The target, a TIGR04076 family protein from Sporocytophaga (possibly one domain of it): METTQTYLKEIFATDQGAVYQCDKEGNFLLDFAGQTSAFKFPCFFALRKRINQIDLAKMISNPDTSSDIEIICPCGSNRVFVLNTMEIIQLKDLLNGAKVMMELNSILFERLYRVAV

The starting binder, a 121-residue nanobody: QVQLVESGGGLVQAGGSLRLSCAASGYNISNAKMGWFRQAPGKEREGVAAMDVASGFVLYADSVKGRFTISRDKGKNTVYLQMDSLKPEDTATYYCAALRVLTLDDSADHWGQGTQVTVSS

Predicted structure:
């Protein structure tokens, strides 16, 4: 029986995926659509920005079926996201929720540190 | 049909140890996400530990970190929970689960029947 374990801190999870922080490497891990991808801080937020910039209303209103799919090649990763409109919504919700949780954790840490000083 | 069968529960004194087993049938754990949950009477079920079996990524609840260890044996298609330094607060029915997402929140597709762990003071 051989187990090598990597401890994760869960940042945010939905029924479709999760975002974790790996304390040892300082990476974010994104589990989405059955695949886990590692991102450095700037590339994670660049992915979030890119997904939030997709104009879903234009995709839905376009009669050309080729517009039902969005392809994203994020920086610092070989993973390619091929997303339909539902997956865009799901990924957007996951990444935005993760950002909110990171901001809340940062605010709580700053308040606790100021009290302790 | 998928079955998860827990075993290894029992009565133990505080400070003692137990090892729980979850044998899977009709379900290959090698690429699965597996978890242990517990529920004490009158309380909501809570996640204790979870593992992505393929990658070795693990999550632990803060209340058990450093005392409990999740592991697995591919050849036996079995997941384990080693519980050390047990406290009366750990008394609960422990459930094995096959998870959709690696999280200590409820994301389970399949649940076991549960095994009772009682820790006396």
């Amino acid at each position: 029986m051989e187990t090598t374990q990597t401890y994760l801190k869960e940042i945010f999870a939905t029924d479709q995926g999760a975002v974790y922080q790996c304390d040892k490497e300082g990476n974010f891990l994104l589990d989405f659509a059955g695949q886990t991808s590692a991102f450095k801080f700037p590339c994670f937020f660049a992915l979030r920005k890119r997904i939030n910039q997709i104009d879903l209303a234009k995709m839905i209103s376009n009669p050309d079926t080729s517009s039902d799919i969005e392809i994203i090649c994020p920086c610092g990763s070989n993973r390619v996201f091929v997303l339909n409109t539902m997956e865009i919504i799901q990924l957007k919700d996951l990444l935005n929720g993760a950002k909110v949780m990171m901001e809340l954790n940062s605010i709580l840490f700053e308040r606790l540190y100021r009290v302790a000083v | 049909q998928v079955q998860l069968v827990e075993s290894g529960g029992g009565l133990v004194q505080a400070g003692g140890s137990l090892r729980l087993s979850c044998a899977a049938s009709g379900y290959n754990i090698s690429n699965a996400k597996m978890g242990w949950f517990r529920q004490a009477p009158g309380k909501e079920r809570e996640g204790v530990a979870a593992m992505d079996v393929a990658s070795g990524f693990v999550l632990y609840a803060d209340s058990v970190k450093g005392r409990f260890t999740i592991s697995r044996d591919k050849g036996k298609n079995t997941v384990y929970l080693q519980m050390d330094s047990l406290k009366p607060e750990d008394t609960a029915t422990y459930y094995c689960a096959a998870l959709r997402v690696l999280t200590l929140d409820d994301s389970a597709d399949h649940w076991g029947q549960g095994t009772q762990v009682t820790v006396s003071s």

Residues are numbered sequentially along each chain, not by an antibody convention. The site combines a target loop, Glu2 to Leu8, with a mostly strand-built surface including Glu10, Asp15, Tyr20, Leu29 and Asp31. The binder's CDR2 pairs backbone to backbone with the loop, while CDR3 meets target Glu10, Asp15, Gly17 and Tyr20.

All structures here are computational predictions, and all outcomes are calculated at their interfaces rather than measured. Each step makes one or more swaps in the parent, the best binder design so far.

Q: What does isoleucine in place of Leu102 do?

A: It is computed to be strongly unfavorable. Leu102 rests against target Tyr20 and hydrogen-bonds to it through its own backbone, whereas the variant cannot be placed reliably. Both side chains are hydrophobic and equal in size, so leucine's particular shape probably matters.

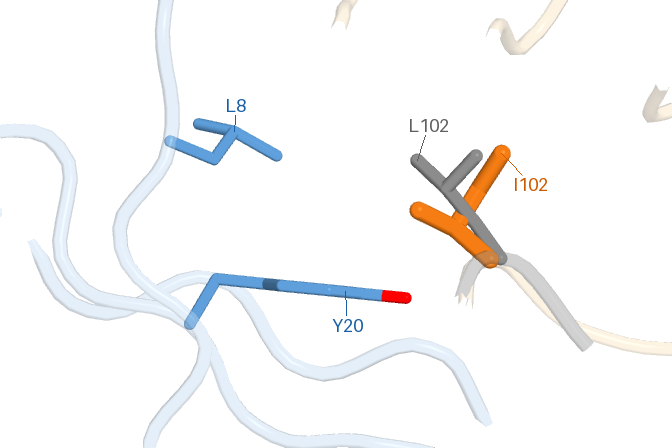
Isoleucine (orange) in place of Leu102 (gray), overlaid on the parent's pose, with target Leu8 and Tyr20 in blue. These views use one predicted model apiece and draw its polar contacts as dashes; the text counts only contacts that most of the models share.

Q: What about asparagine in place of Lys33, leucine in place of Gly56 and valine in place of Leu102?

A: The variant scores far below the parent, and its position is uncertain. Neutral asparagine cannot keep Lys33's salt bridge to target Asp31. The other swaps alter residues bonded to target Thr6 and Tyr20, so any of the three could be responsible.

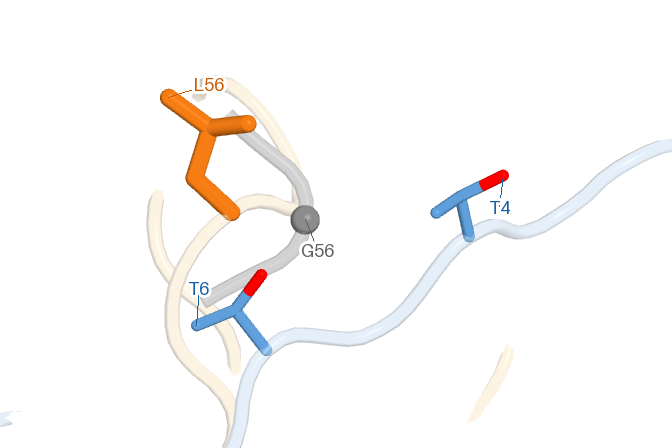
Leucine in place of Gly56, overlaid on the parent's pose, with target Thr4 and Thr6.

Q: How does tyrosine in place of Phe57 fare?

A: It gives a better predicted binder, which becomes the parent. Either ring lies against target Thr6, Leu8 and Leu29, so the contacts do not explain the gain. A ring with a hydroxyl may suit this partly polar, partly hydrophobic patch.

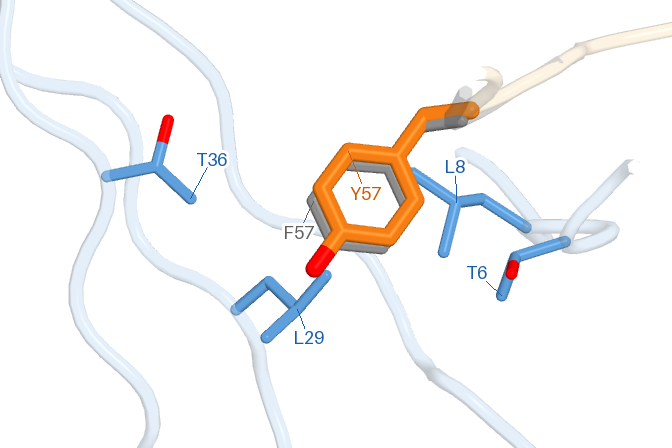
Tyrosine in place of Phe57, with target Thr6, Leu8, Leu29 and Thr36.

Q: What follows from tryptophan in place of Leu59, asparagine in place of Arg100 and glutamine in place of Leu102?

A: The design greatly underperforms in silico, with no dependable binding geometry. In the parent, Leu59 fits against target Leu8, Glu10 and Tyr20, Leu102 shares that tyrosine, and Arg100 grazes target Asp15. Extra bulk and polarity around the tyrosine may disrupt the packing.

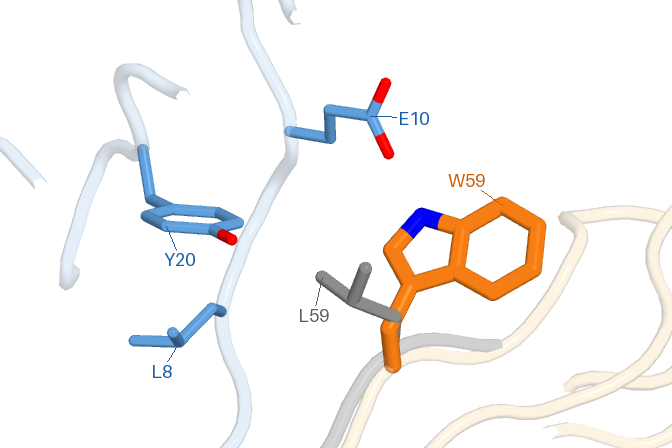
Tryptophan in place of Leu59, overlaid on the parent's pose, with target Leu8, Glu10 and Tyr20.

Q: And glutamate in place of Gly56 with isoleucine in place of Tyr57?

A: The modelled interaction gets much weaker, and no clear arrangement emerges. Gly56 pairs with the backbone of target Thr6, right beside the ring of binder Tyr57. Losing either glycine's flexibility or the ring's broad surface could unsettle CDR2.

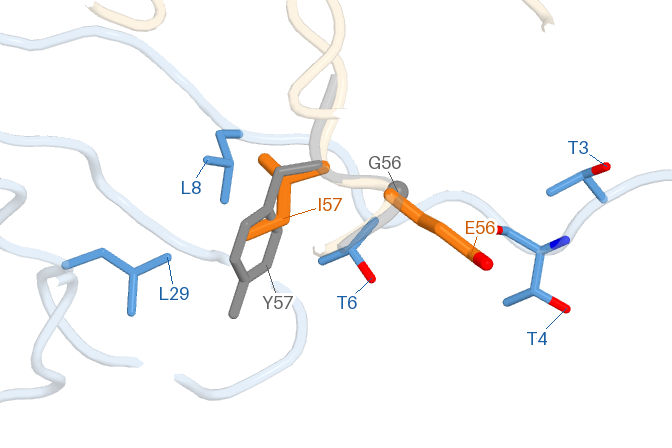
Isoleucine in place of Tyr57 and glutamate in place of Gly56, overlaid on the parent's pose, with target Thr6, Leu8 and Leu29.

Q: What happens with tyrosine in place of Val58 and phenylalanine in place of Leu102?

A: This is a much poorer predicted binder, of uncertain placement. Val58 bonds to the backbones of target Thr6 and Leu8 while touching Gln5 and Tyr7, and binder Leu102 meets target Tyr20. An aromatic ring may be too large at either position.

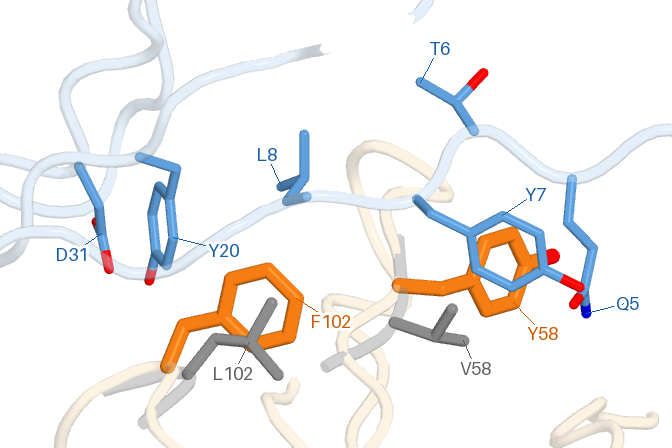
Tyrosine in place of Val58 and phenylalanine in place of Leu102, with target Gln5 to Leu8, Tyr20 and Asp31.

Q: How about phenylalanine in place of Arg100 and threonine in place of Ser107?

A: The pair is computed to be highly unfavorable, leaving no trustworthy complex. Both original residues only brush target Asp15, so their contacts explain little. Removing a positive charge near an acidic surface is one possible cause.

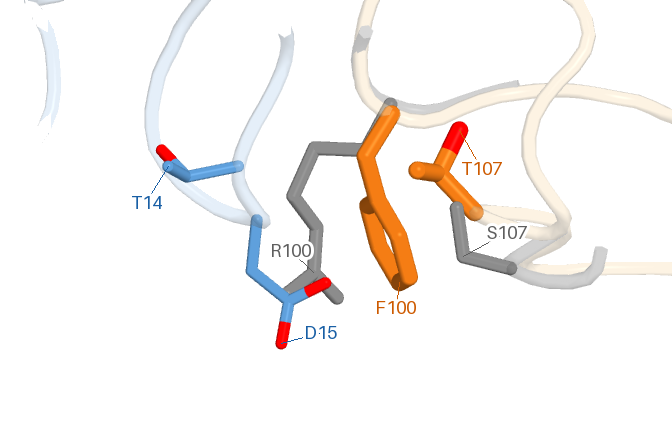
Phenylalanine in place of Arg100 and threonine in place of Ser107, overlaid on the parent's pose, with target Thr14 and Asp15.

Q: What comes of leucine in place of Gly56 and histidine in place of Leu59?

A: The result scores far below the parent and cannot be positioned with confidence. Leucine might strain the backbone pairing with target Thr6, or the more polar histidine might sit poorly against target Leu8 and Tyr20.

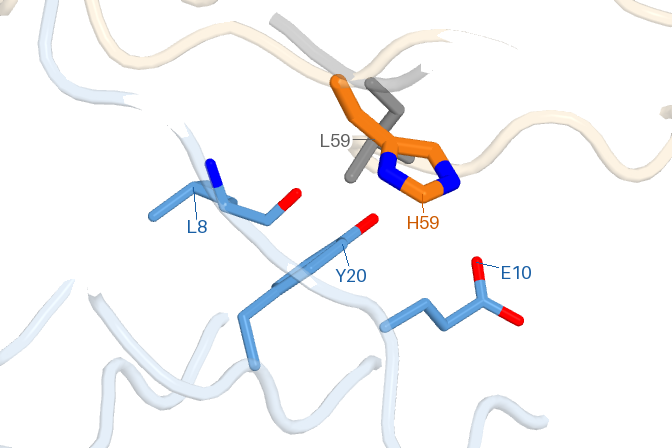
Histidine in place of Leu59, with target Leu8, Glu10 and Tyr20.

Q: What about isoleucine in place of Val101 and arginine in place of Ser107?

A: The modelled interaction gets much stronger, and both swaps carry forward. Ile101 covers target Gly17 as valine does. Where serine hardly reaches target Asp15, Arg107 forms a salt bridge with it, lies along target Thr14 and hydrogen-bonds to the backbone of target Ala13. This suggests that a long, positive side chain suits the acidic patch, although neither swap is tested alone.

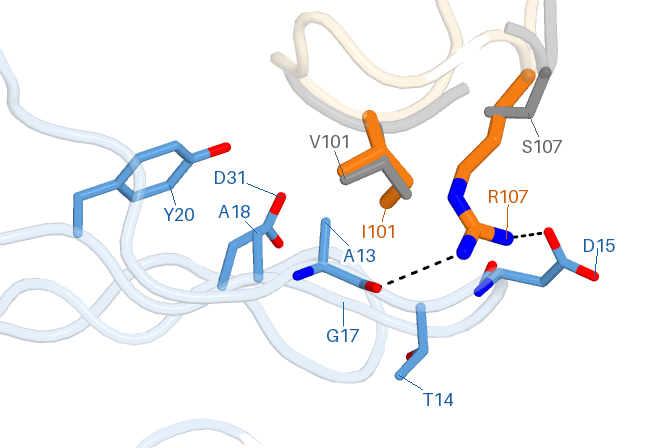
Isoleucine in place of Val101 and arginine in place of Ser107, with target Ala13, Thr14, Asp15 and Gly17.

Q: What is the effect of threonine in place of Asn28, glycine in place of Ala32 and glutamate in place of Met51?

A: The variant outperforms the parent in silico and replaces it. Met51 simply leans on target Gln5, whereas Glu51 hydrogen-bonds to it, a natural pairing of carboxylate and amide. The two CDR1 positions make no lasting target contact before or after, but could contribute indirectly.

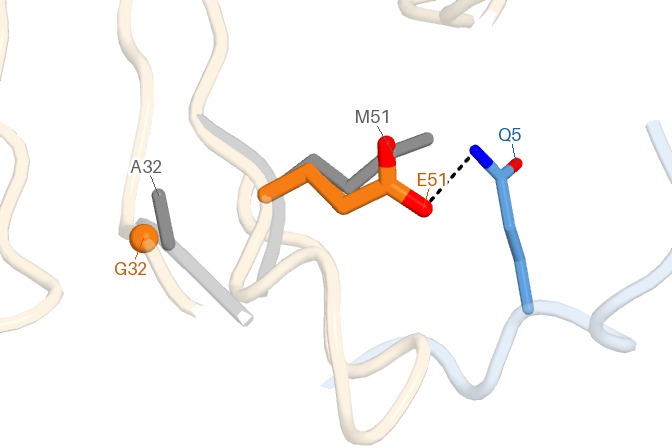
Glutamate in place of Met51 and glycine in place of Ala32, with target Gln5.

Q: And threonine in place of Glu51 with histidine in place of Leu59?

A: Together they make a far poorer predicted binder with no settled placement. Threonine may be too short to reach target Gln5, and histidine again replaces a well-packed leucine. Their effects cannot be separated.

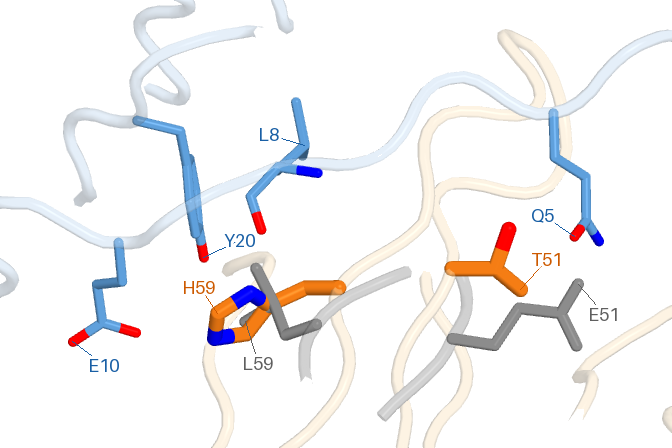
Histidine in place of Leu59 and threonine in place of Glu51, with target Gln5, Leu8, Glu10 and Tyr20.

Q: What does leucine in place of Thr103 do?

A: It is computed to be strongly unfavorable. Threonine's hydrogen bond to target Glu10 gives way to packing against target Glu10, Ala13 and Tyr20. Other binder residues suffer too: Leu59 loses its packing with Glu10, Leu102 its packing with Tyr20, and Leu104 its backbone bond to Glu10. The larger, nonpolar side chain seems to gain its contacts by displacing its neighbors.

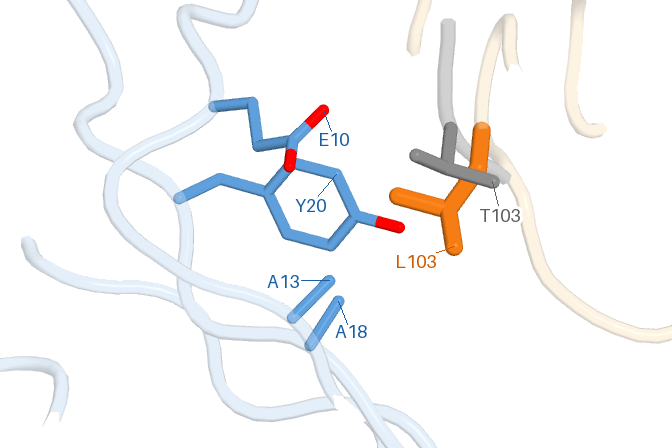
Leucine in place of Thr103, with target Glu10, Ala13, Ala18 and Tyr20.

Q: How do glutamine in place of Gly56, asparagine in place of Thr103 and histidine in place of Asp105 fare?

A: The design scores below the parent. Gln56 keeps the backbone bond to target Thr6, hydrogen-bonds to target Thr3 and packs against Thr3 and Gln5. His105 exchanges a like-charge approach to target Glu10 for a hydrogen bond. Asn103, however, loses threonine's bond to that glutamate, which may outweigh these apparent gains.

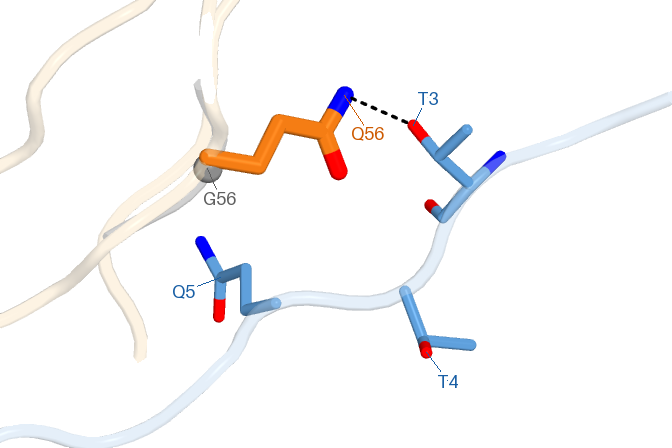
Glutamine in place of Gly56, with target Thr3, Thr4 and Gln5.

Q: What happens with valine in place of Leu102 on its own?

A: The modelled interaction gets much weaker, and the complex is poorly defined. Like isoleucine, valine branches next to the backbone and may not reproduce leucine's fit against target Tyr20. Hydrophobicity alone appears insufficient.

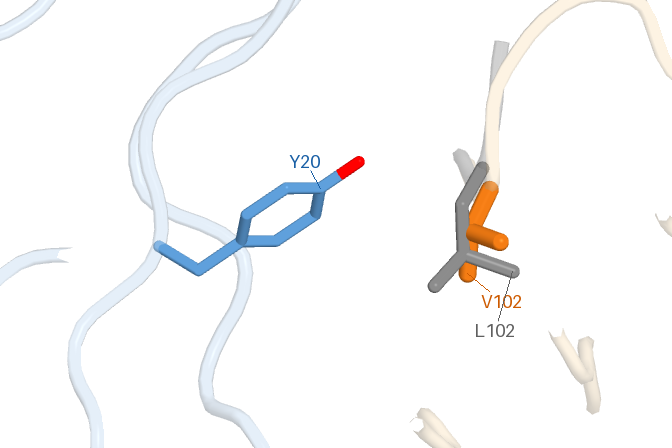
Valine in place of Leu102, overlaid on the parent's pose, with target Tyr20.

Q: What about proline in place of Glu51, valine in place of Leu59 and valine in place of Thr103?

A: This combination underperforms badly in silico, without a reliable placement. It removes the side chains that hydrogen-bond to target Gln5 and Glu10 and shortens one that reaches target Leu8 and Tyr20. Proline may also distort the binder's backbone.

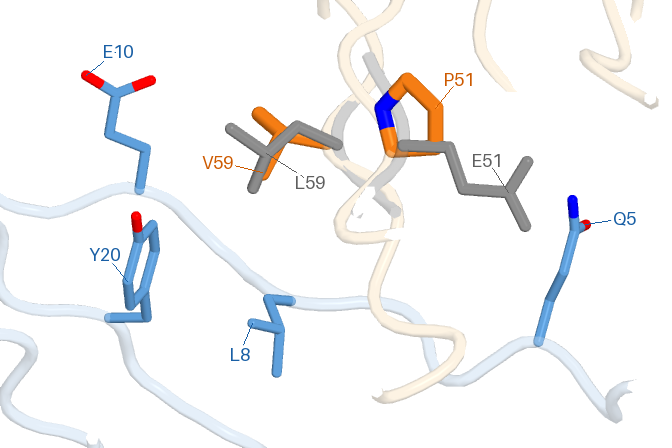
Valine in place of Leu59 and proline in place of Glu51, overlaid on the parent's pose, with target Gln5, Leu8, Glu10 and Tyr20.

Q: What comes of serine in place of Ala54 and glycine in place of Asp105?

A: The variant scores about level with the parent, which is retained. Binder position 54 only skims target Thr3 either way. Glycine removes a negative charge near target Glu10 but scarcely touches it, so the repulsion may be minor, or its relief offset by added flexibility.

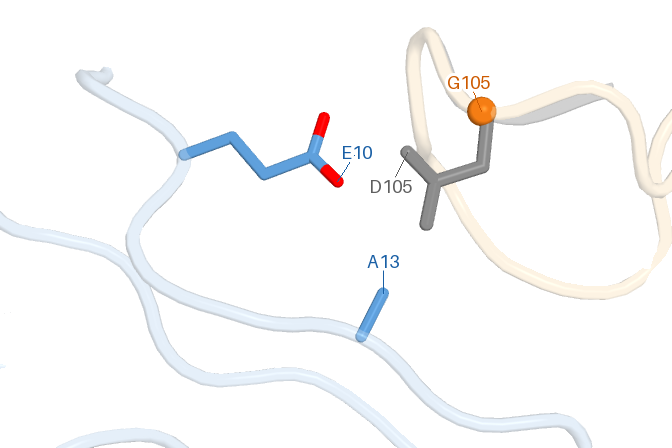
Glycine in place of Asp105, with target Glu10 and Ala13.

Q: How about serine in place of Glu51, phenylalanine in place of Tyr57 and isoleucine in place of Arg107?

A: The outcome is a much poorer predicted binder. Ser51 loses hold of target Gln5, and Ile107 merely rests against target Asp15, with neither arginine's salt bridge nor its hydrogen bond. Phe57 keeps the ring contacts but reverses an earlier gain. All three may contribute.

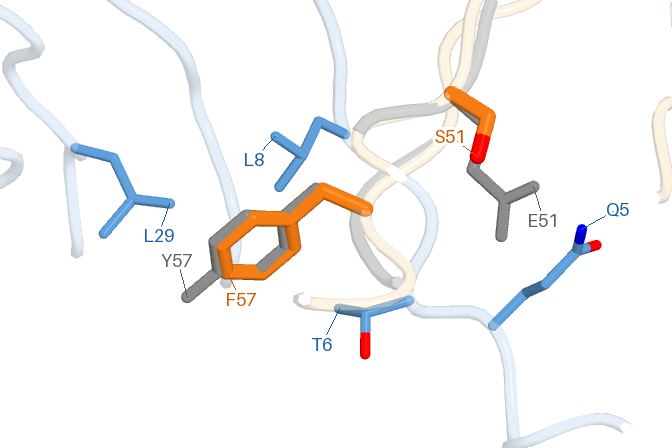
Phenylalanine in place of Tyr57 and serine in place of Glu51, with target Gln5, Thr6, Leu8 and Leu29.

Q: What follows from methionine in place of Ser55 and glutamine in place of Arg107?

A: The pair is computed to be unfavorable. Binder position 55 stays at the fringe, near target Thr3. Gln107, shorter than arginine and uncharged, only grazes target Ala13, Thr14 and Asp15, making it the likelier cause.

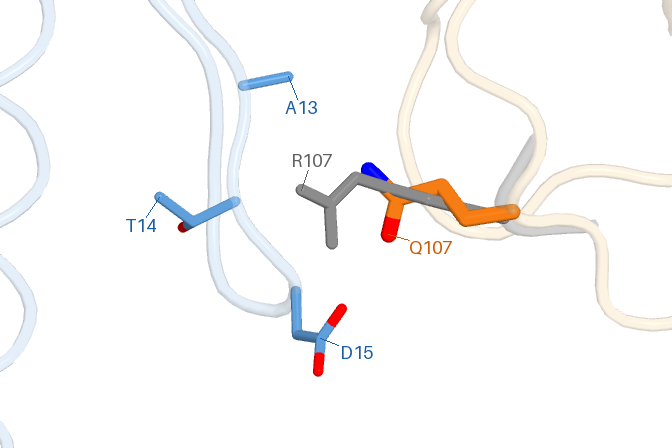
Glutamine in place of Arg107, with target Ala13, Thr14 and Asp15.

The best design overall carries Thr28, Gly32, Glu51, Tyr57, Ile101 and Arg107. It is a far better predicted binder than the start, with a confidently modelled interface.

Its sequence: QVQLVESGGGLVQAGGSLRLSCAASGYTISNGKMGWFRQAPGKEREGVAAEDVASGYVLYADSVKGRFTISRDKGKNTVYLQMDSLKPEDTATYYCAALRILTLDDRADHWGQGTQVTVSS

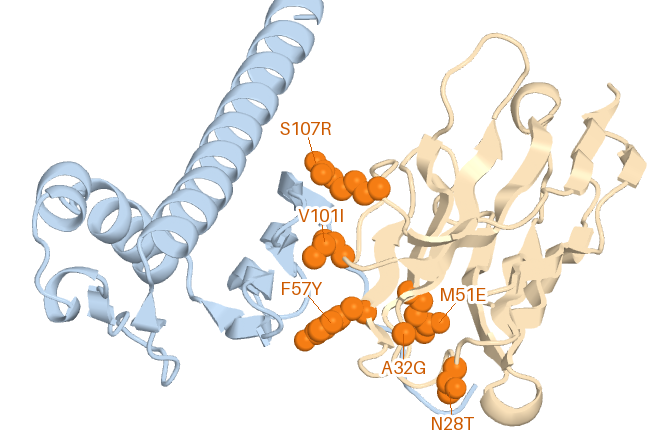
The whole final complex, with the target pale blue, the binder pale orange and side chains that differ from the start as orange spheres.

In CDR2, the predictions favor keeping the backbone pairing of Gly56 and Val58 with the target loop, with tyrosine at 57 over target Leu8 and Leu29 and leucine at 59 against target Leu8 and Tyr20. In CDR3, they favor leucine at 102 on target Tyr20 and a small hydrogen-bonding threonine at 103 for target Glu10. On the evidence of combined swaps, they also favor glutamate at 51 for target Gln5, an aliphatic residue at 101 over target Gly17, and a long, positive arginine at 107 for target Asp15.

They disfavor isoleucine or valine at 102 and hydrophobic bulk at 103. Designs that replace Gly56, Leu59, Arg100 or Arg107 also score lower, though always alongside other swaps. Added contacts appear to be a poor trade when they cost the existing bonds and packing around target Glu10 and Tyr20.